Biochemist: Which surface does this 70-residue minibinder cover on its target, a bacterial XRE-family transcriptional regulator?

The target sequence is: MNGHNEITIEEGGANVYADLGYTDAAEMQRKSQLAGEIARAIKARRLTQEDAATLLGIDQSKVSRITRGQFRGVSEAKLLELVARLGHDVKIVVGPVRRRAGKIELQFA

The starting binder is: SETPEEKFARILRIAKEARKTLAKILKKILKAADKGAKNPEKKDKLDAQIDVLVIQGGQVIADAKERMSQ

In silico complex, binder last:
Amino acid sequence: MNGHNEITIEEGGANVYADLGYTDAAEMQRKSQLAGEIARAIKARRLTQEDAATLLGIDQSKVSRITRGQFRGVSEAKLLELVARLGHDVKIVVGPVRRRAGKIELQFA
Amino acid sequence: SETPEEKFARILRIAKEARKTLAKILKKILKAADKGAKNPEKKDKLDAQIDVLVIQGGQVIADAKERMSQ
Repeated sequence: MNGHNEITIEEGGANVYADLGYTDAAEMQRKSQLAGEIARAIKARRLTQEDAATLLGIDQSKVSRITRGQFRGVSEAKLLELVARLGHDVKIVVGPVRRRAGKIELQFA
Repeated sequence: SETPEEKFARILRIAKEARKTLAKILKKILKAADKGAKNPEKKDKLDAQIDVLVIQGGQVIADAKERMSQ
């Protein structure tokens, strides 16, 4: 029965932005994942927008934009900082060299 | 306690549910993308809608993976 570990739920393309032909699809995908986690964590901790703004060190309007999915105007570096302020340890591990161009992926544990 | 057979059935059910929800989300994304291509003046608004839908899809996947690991 251990083979069941390989059942996946991702039937479409891994990156919708790439499927739609966006130039910076990989970065857009990572930003969408970070924005989603920020919104989820704020909701899970039942933070008001005011409390979230204080915790994140940004104004309430920026909290509102990010939680509504408006991540395109926010740098990936900033989104990583906000995820860390919400309690995630963020560790960047550069894997072994490949004979092809590598990929940058974000994985939540 | 849950038998191995019951666990497998539960995992399959969770995955099937998630795939159905993701298919609905993808359909909405493709519709918004097509509408934005046909109506350039609305493209920014439709791109924002796509971004929300992509986030929702990611959350469906994350929730399903957590449930399958329990």

Structural biologist: Binder helix 1 lies along the target's N-terminal loop, around I7 and I9, and reaches V16 and L20. Helix 2 covers target Y17 and Y22, the helix bearing S32 and G36, and the loop carrying F71 and R72. All structures and outcomes here are computed predictions about the interface, not measurements.

Biochemist: Each trial mutates the parent sequence, meaning the best binder so far. In trial 1, do I11N and G57K improve complementarity?

Structural biologist: Yes, predicted binding improves, and both enter the parent sequence. Glycine 57 has no steady contact, whereas lysine forms a salt bridge with target E10 and rests against V16. N11 largely lets go of target I7. The new charge pair is a plausible cause, though the mutations aren't separated.

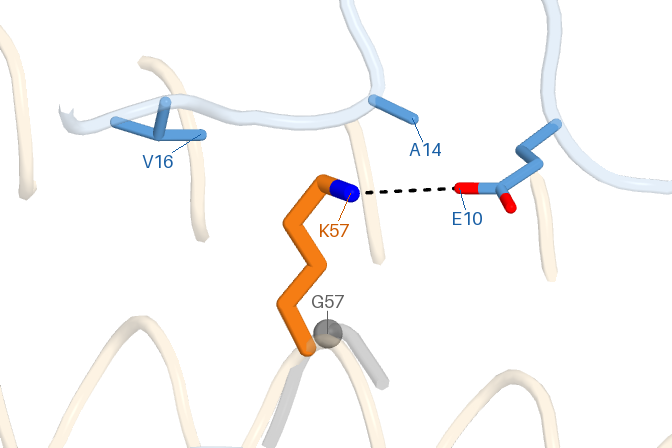
G57K beside target E10, A14 and V16, with the old side chain gray, the new one orange and target residues blue. Here and below, any dashes link polar atoms that lie close in one sampled model; the discussion ignores those that don't recur across predictions.

Biochemist: Would D63Y strengthen the binder's grip in trial 2?

Structural biologist: No, the modelled grip is far weaker. D63 only grazes target R40, while tyrosine meets target Y22 in a different binding pose. The ring may favor an arrangement that suits the remaining interface poorly.

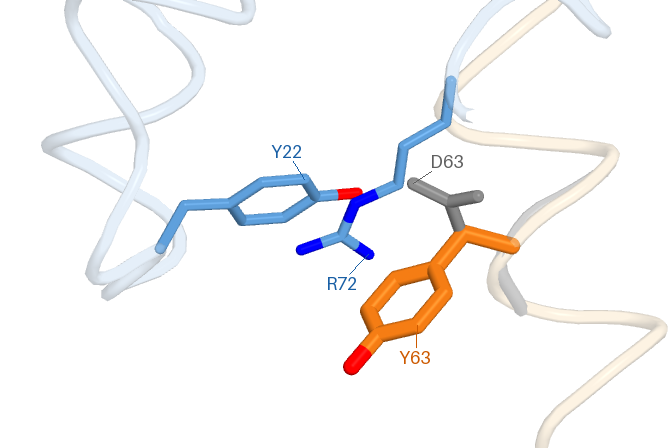
D63Y with target Y22 and R72, the parent binder laid onto the new pose.

Biochemist: Do R19Q and D47V, in trial 3, tend to improve or spoil binding?

Structural biologist: They tend to spoil it, as modelled. Valine touches target Y17, Y22 and M28, but cannot reproduce aspartate's hydrogen bond to Y22 or salt bridge with R72. Binder position 19 moves its hydrogen bond from the backbone of target T8 to that of E10, and the pose shifts. Either mutation could be responsible.

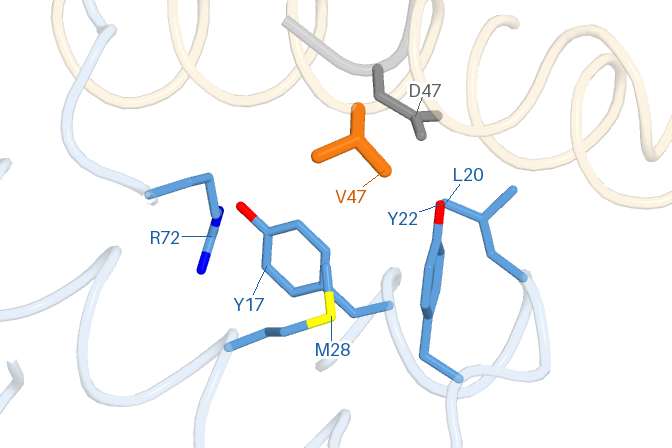
D47V among target Y17, Y22, M28 and R72.

Biochemist: Trial 4 pairs I29V with Q59N. Is the fit better?

Structural biologist: Yes, computed binding improves, and both are carried forward. Q59 only brushes the target, while N59 lies against target R40 and hydrogen-bonds to it. Binder A62 also gains contact with that arginine. The smaller V29 eases away from target V16. Neither mutation can claim the gain alone.

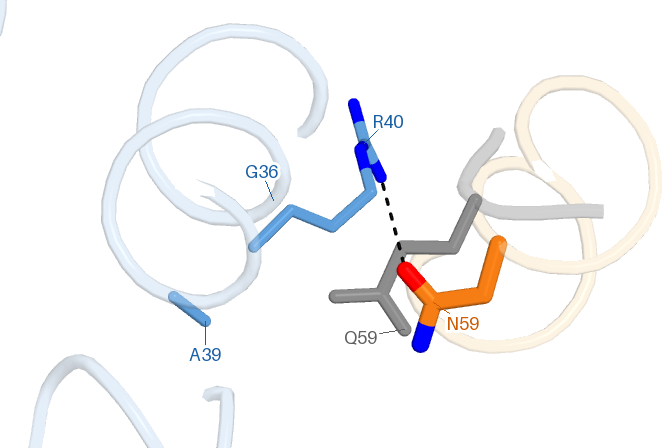
Q59N near target G36, A39 and R40.

Biochemist: Would K43I with D51F tighten the grip in trial 5?

Structural biologist: No, the predicted grip weakens greatly. D51 hydrogen-bonds to target Y17 and pairs with R72. Phenylalanine trades those bonds for packing around target S32, G36 and G69, and binder D47 loses its hold on target Y22. K43I removes only a marginal contact. Extra packing apparently cannot replace the polar network.

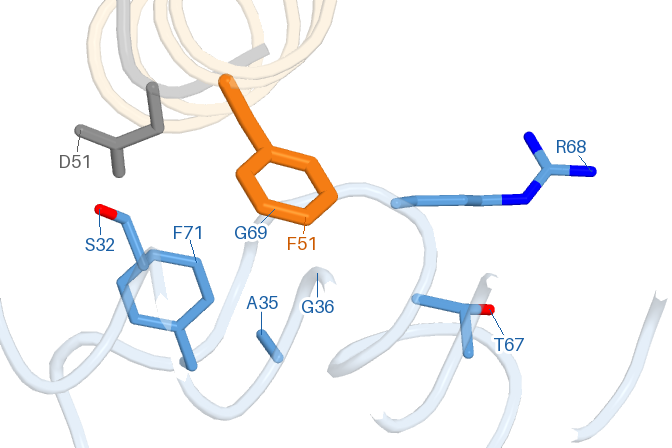
D51F with target S32, G36, G69 and F71.

Biochemist: For trial 6, do A15V and D51Y help or harm?

Structural biologist: They are expected to harm binding severely. V15 settles against target I7, and Y51 hydrogen-bonds to the backbone of target G36. But the pose shifts, aspartate's bonds to target Y17 and R72 disappear, and binder R19 and D47 lose their hydrogen bonds. Those losses probably outweigh the gains.

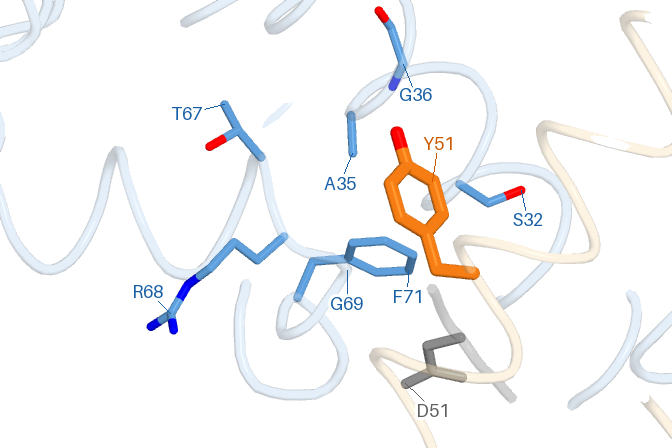
D51Y with target S32, G36, R68 and F71.

Biochemist: Do D47E and K57G improve complementarity in trial 7?

Structural biologist: No, predicted binding is far worse, in a different pose. Neither new residue has a steady contact, so their predecessors' links to target Y22, R72, E10 and V16 are gone. Glutamate keeps the charge but may be too long, although losing the lysine clouds that inference.

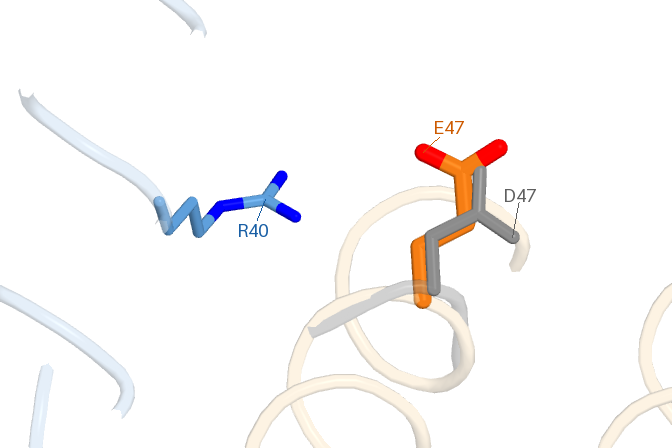
D47E with target R40, the parent binder laid onto the new pose.

Biochemist: Would L12I strengthen the hold in trial 8?

Structural biologist: No, computed binding stays roughly where it was, so the parent sequence keeps leucine. Isoleucine makes fuller contact with target I7, which leucine only skims, but that brings no clear benefit.

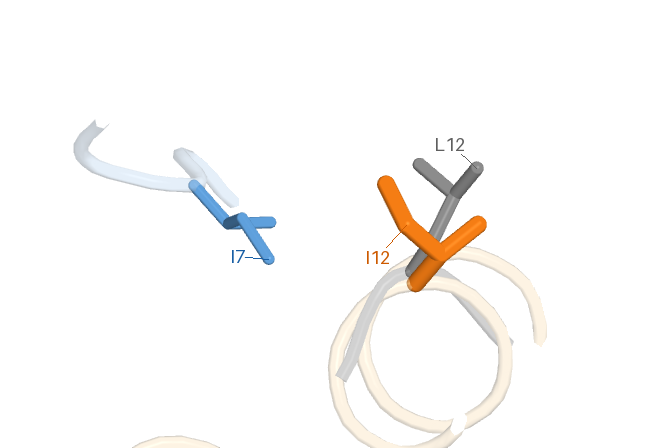
L12I beside target I7.

Biochemist: Does V54S tend to improve or spoil binding in trial 9?

Structural biologist: It spoils predicted binding badly. Valine sits against target V16 and Y17, whereas serine finds no steady partner and the binder adopts another pose. A small hydroxyl side chain covers nonpolar surface poorly, so this single mutation suggests that V54 is a hydrophobic anchor.

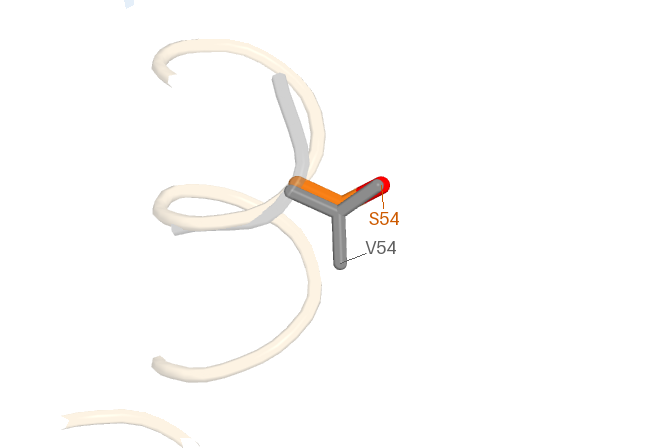
V54S, with the parent binder laid onto the new pose.

Biochemist: In trial 10, do L12E and K57G make a better match to the target?

Structural biologist: No, modelled binding worsens. Binder E12 lies against target I7, but glycine gives up the salt bridge to target E10 and the contact with V16. Binder D47 also packs less on target Y22. The missing lysine is a likely contributor, as may be a charge beside a nonpolar residue.

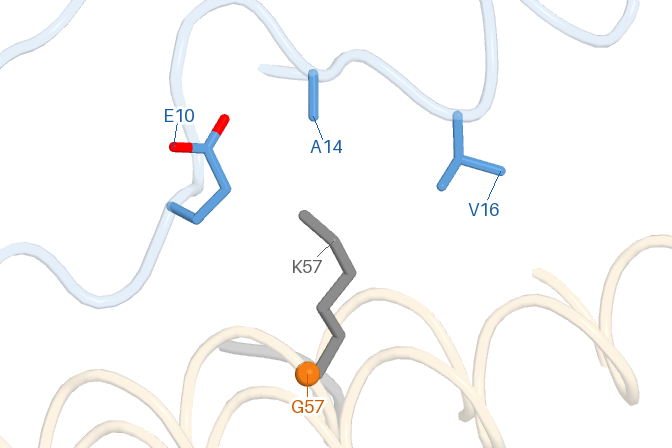
K57G near target E10, A14 and V16.

Biochemist: Would A15L and K43T strengthen the grip in trial 11?

Structural biologist: No, it is predicted to weaken sharply. Leucine presses on target I7 and I9, which alanine hardly reaches, and T43 drops a faint contact with target Y22. Elsewhere, binder F8 leaves target I7 and binder K57 loses its salt bridge. Added bulk may displace the target's loop.

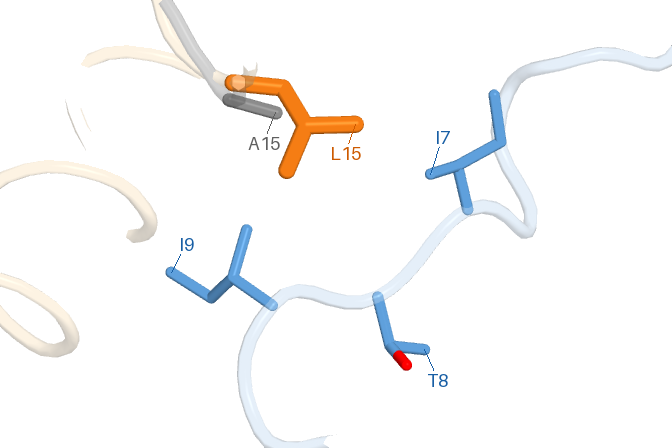
A15L against target I7, T8 and I9.

Biochemist: Trial 12 combines D51T and K57A. Do they help or hurt?

Structural biologist: They hurt computed binding greatly, and the pose changes. Threonine touches target G36 instead of bonding to Y17 and R72, while alanine reaches neither target E10 nor V16. Removing both charges plausibly leaves helix 2 with too little to position it.

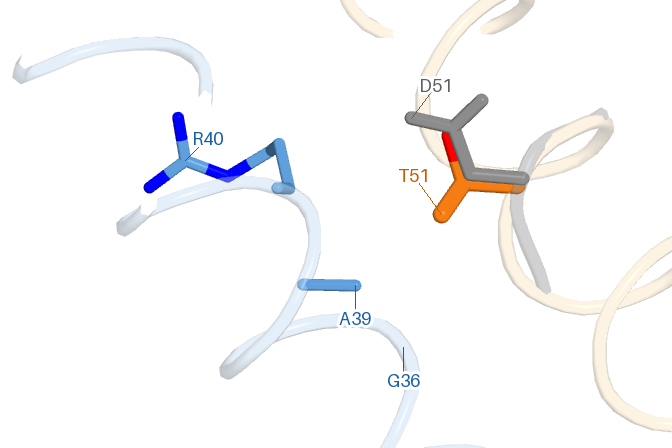
D51T with target G36, A39 and R40, the parent binder laid onto the new pose.

Biochemist: Does A62E improve complementarity in trial 13?

Structural biologist: No, predicted binding is essentially unchanged, and alanine stays. Both side chains rest against target R40, and glutamate forms no salt bridge despite its opposite charge. Binder K57 gains a hydrogen bond to the backbone of target A14, without evident benefit.

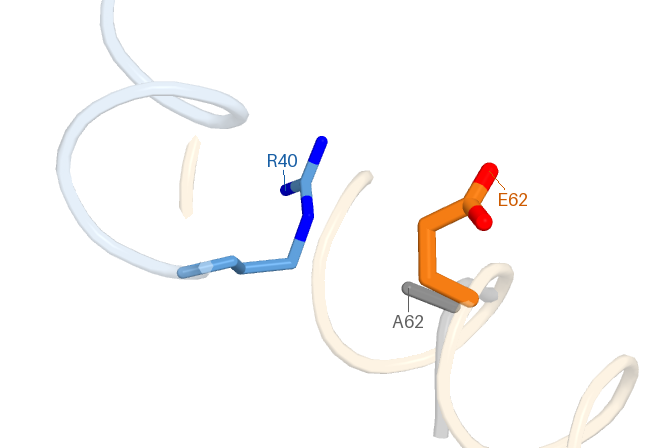
A62E beside target R40.

Biochemist: Would I55F strengthen the grip in trial 14?

Structural biologist: Yes, it strengthens modelled binding and joins the parent sequence. Isoleucine contacts target G69 and F71, while phenylalanine spreads across A35, G36, A39, T67, R68 and G69. The target's small alanines and glycines probably leave room for a flat ring. The gain comes even though binder D47 loses its salt bridge with target R72, and binder N59 and I61 lose some packing.

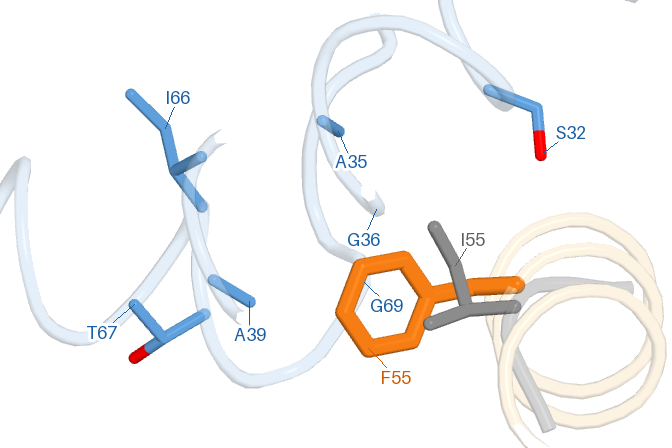
I55F among target A35, G36, A39, T67 and G69.

Biochemist: Do K57G and I61T tend to improve or spoil binding in trial 15?

Structural biologist: They tend to spoil it in the prediction. Glycine again abandons target E10 and V16, and the smaller, more polar threonine scarcely reaches target I9, where isoleucine packs. Both losses could matter.

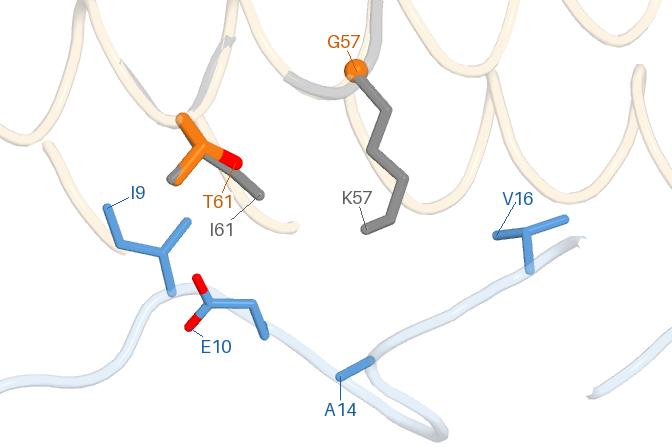
K57G and I61T with target I9, E10, A14 and V16.

Biochemist: Do L12I and D51Y improve the fit in trial 16?

Structural biologist: No, computed binding is far worse. In the parent sequence, L12 touches target I7 and D51 bonds to target Y17 and R72. The variant cannot be placed reliably, so its contacts offer no explanation. Since L12I alone is about neutral in trial 8, suspicion falls on D51Y.

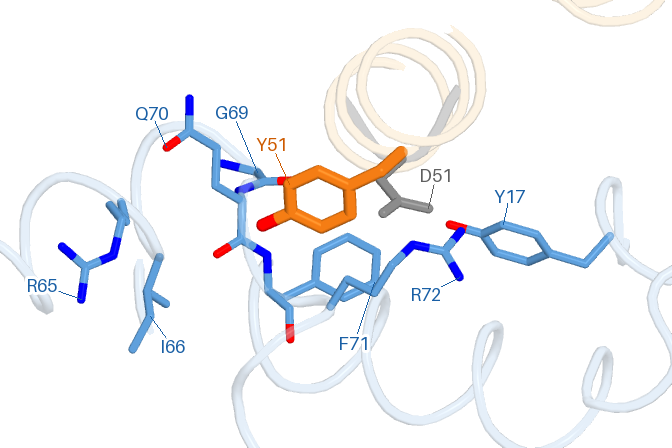
D51Y with target Y17, F71 and R72, the variant laid onto the parent's pose.

Biochemist: Would F8Y tighten the hold in trial 17?

Structural biologist: No, predicted binding stays about level, and phenylalanine remains. Tyrosine keeps the contact with target I7 but loses N5, while binder R19 gains packing on target I9. Either ring seems adequate here.

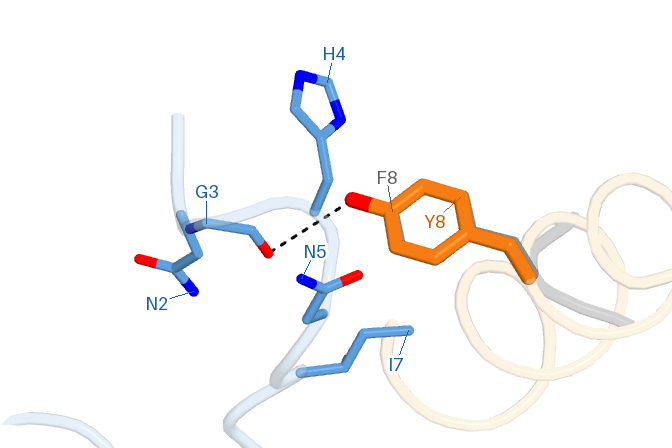
F8Y near target H4, N5 and I7.

Biochemist: In trial 18, do F8K and K57N improve or spoil binding?

Structural biologist: They are predicted to spoil it severely. K8 only grazes target I7, where the ring covers both N5 and I7. The short, neutral N57 loses target E10 and V16. Giving up aromatic packing and a charge pair together probably explains the drop.

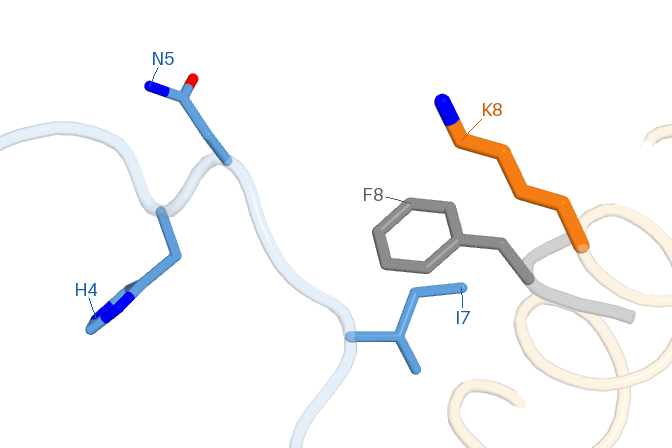
F8K near target H4, N5 and I7.

Biochemist: Does N59Q improve complementarity in trial 19?

Structural biologist: No, modelled binding is about the same, so asparagine stays. Both amides hydrogen-bond to target R40, and glutamine adds packing there. That cautions against crediting Q59N alone for trial 4, although the parent sequence now includes F55.

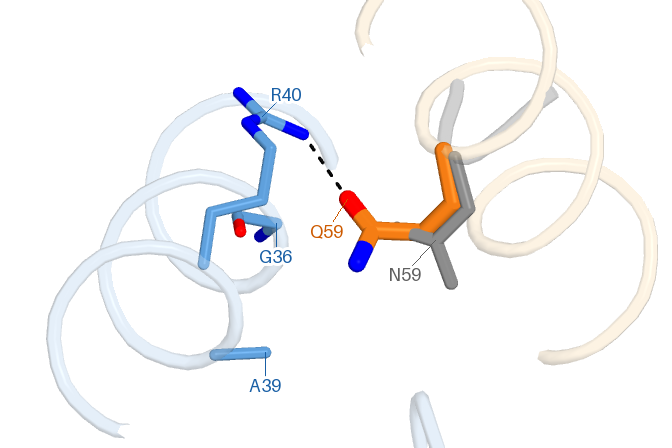
N59Q beside target G36, A39 and R40.

Biochemist: Which design is best overall?

Structural biologist: The one from trial 14, carrying I11N, I29V, I55F, G57K and Q59N. Its predicted binding is far better than the starting binder's, and its interface is modelled with confidence.

Its sequence is: SETPEEKFARNLRIAKEARKTLAKILKKVLKAADKGAKNPEKKDKLDAQIDVLVFQKGNVIADAKERMSQ

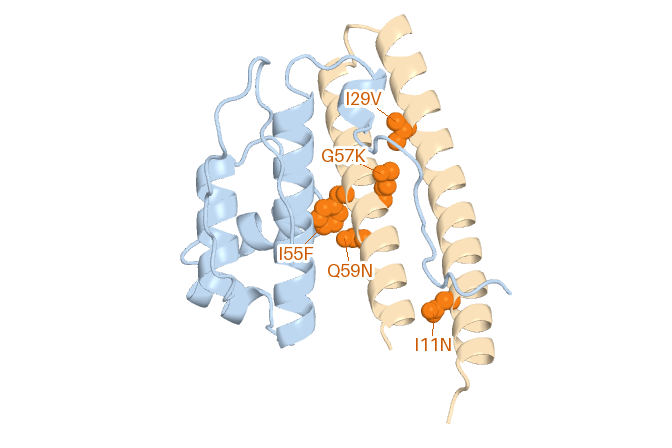
The whole final complex, with the target pale blue, the binder pale orange and side chains that differ from the start as orange spheres.

Biochemist: What does this target want from a binder?

Structural biologist: The predictions favor an interface carried mainly by helix 2. The clearest evidence, from single mutations, supports a nonpolar V54 against target V16 and Y17, and an aromatic F55 over the surface around target G36 and G69.

Around these, they favor matched polar groups: D51 for target Y17 and R72, D47 for target Y22, and K57 for target E10. Every variant replacing one of these fares worse, though always with a second mutation present. They also accept either amide at binder position 59, facing target R40, and either phenylalanine or tyrosine at position 8, facing target I7.

They disfavor serine at binder position 54, tyrosine at 63 and, less certainly, extra bulk at 15. Above all, they discourage trading the aspartates' polar bonds for more packing, since a ring that suits position 55 appears costly at 51.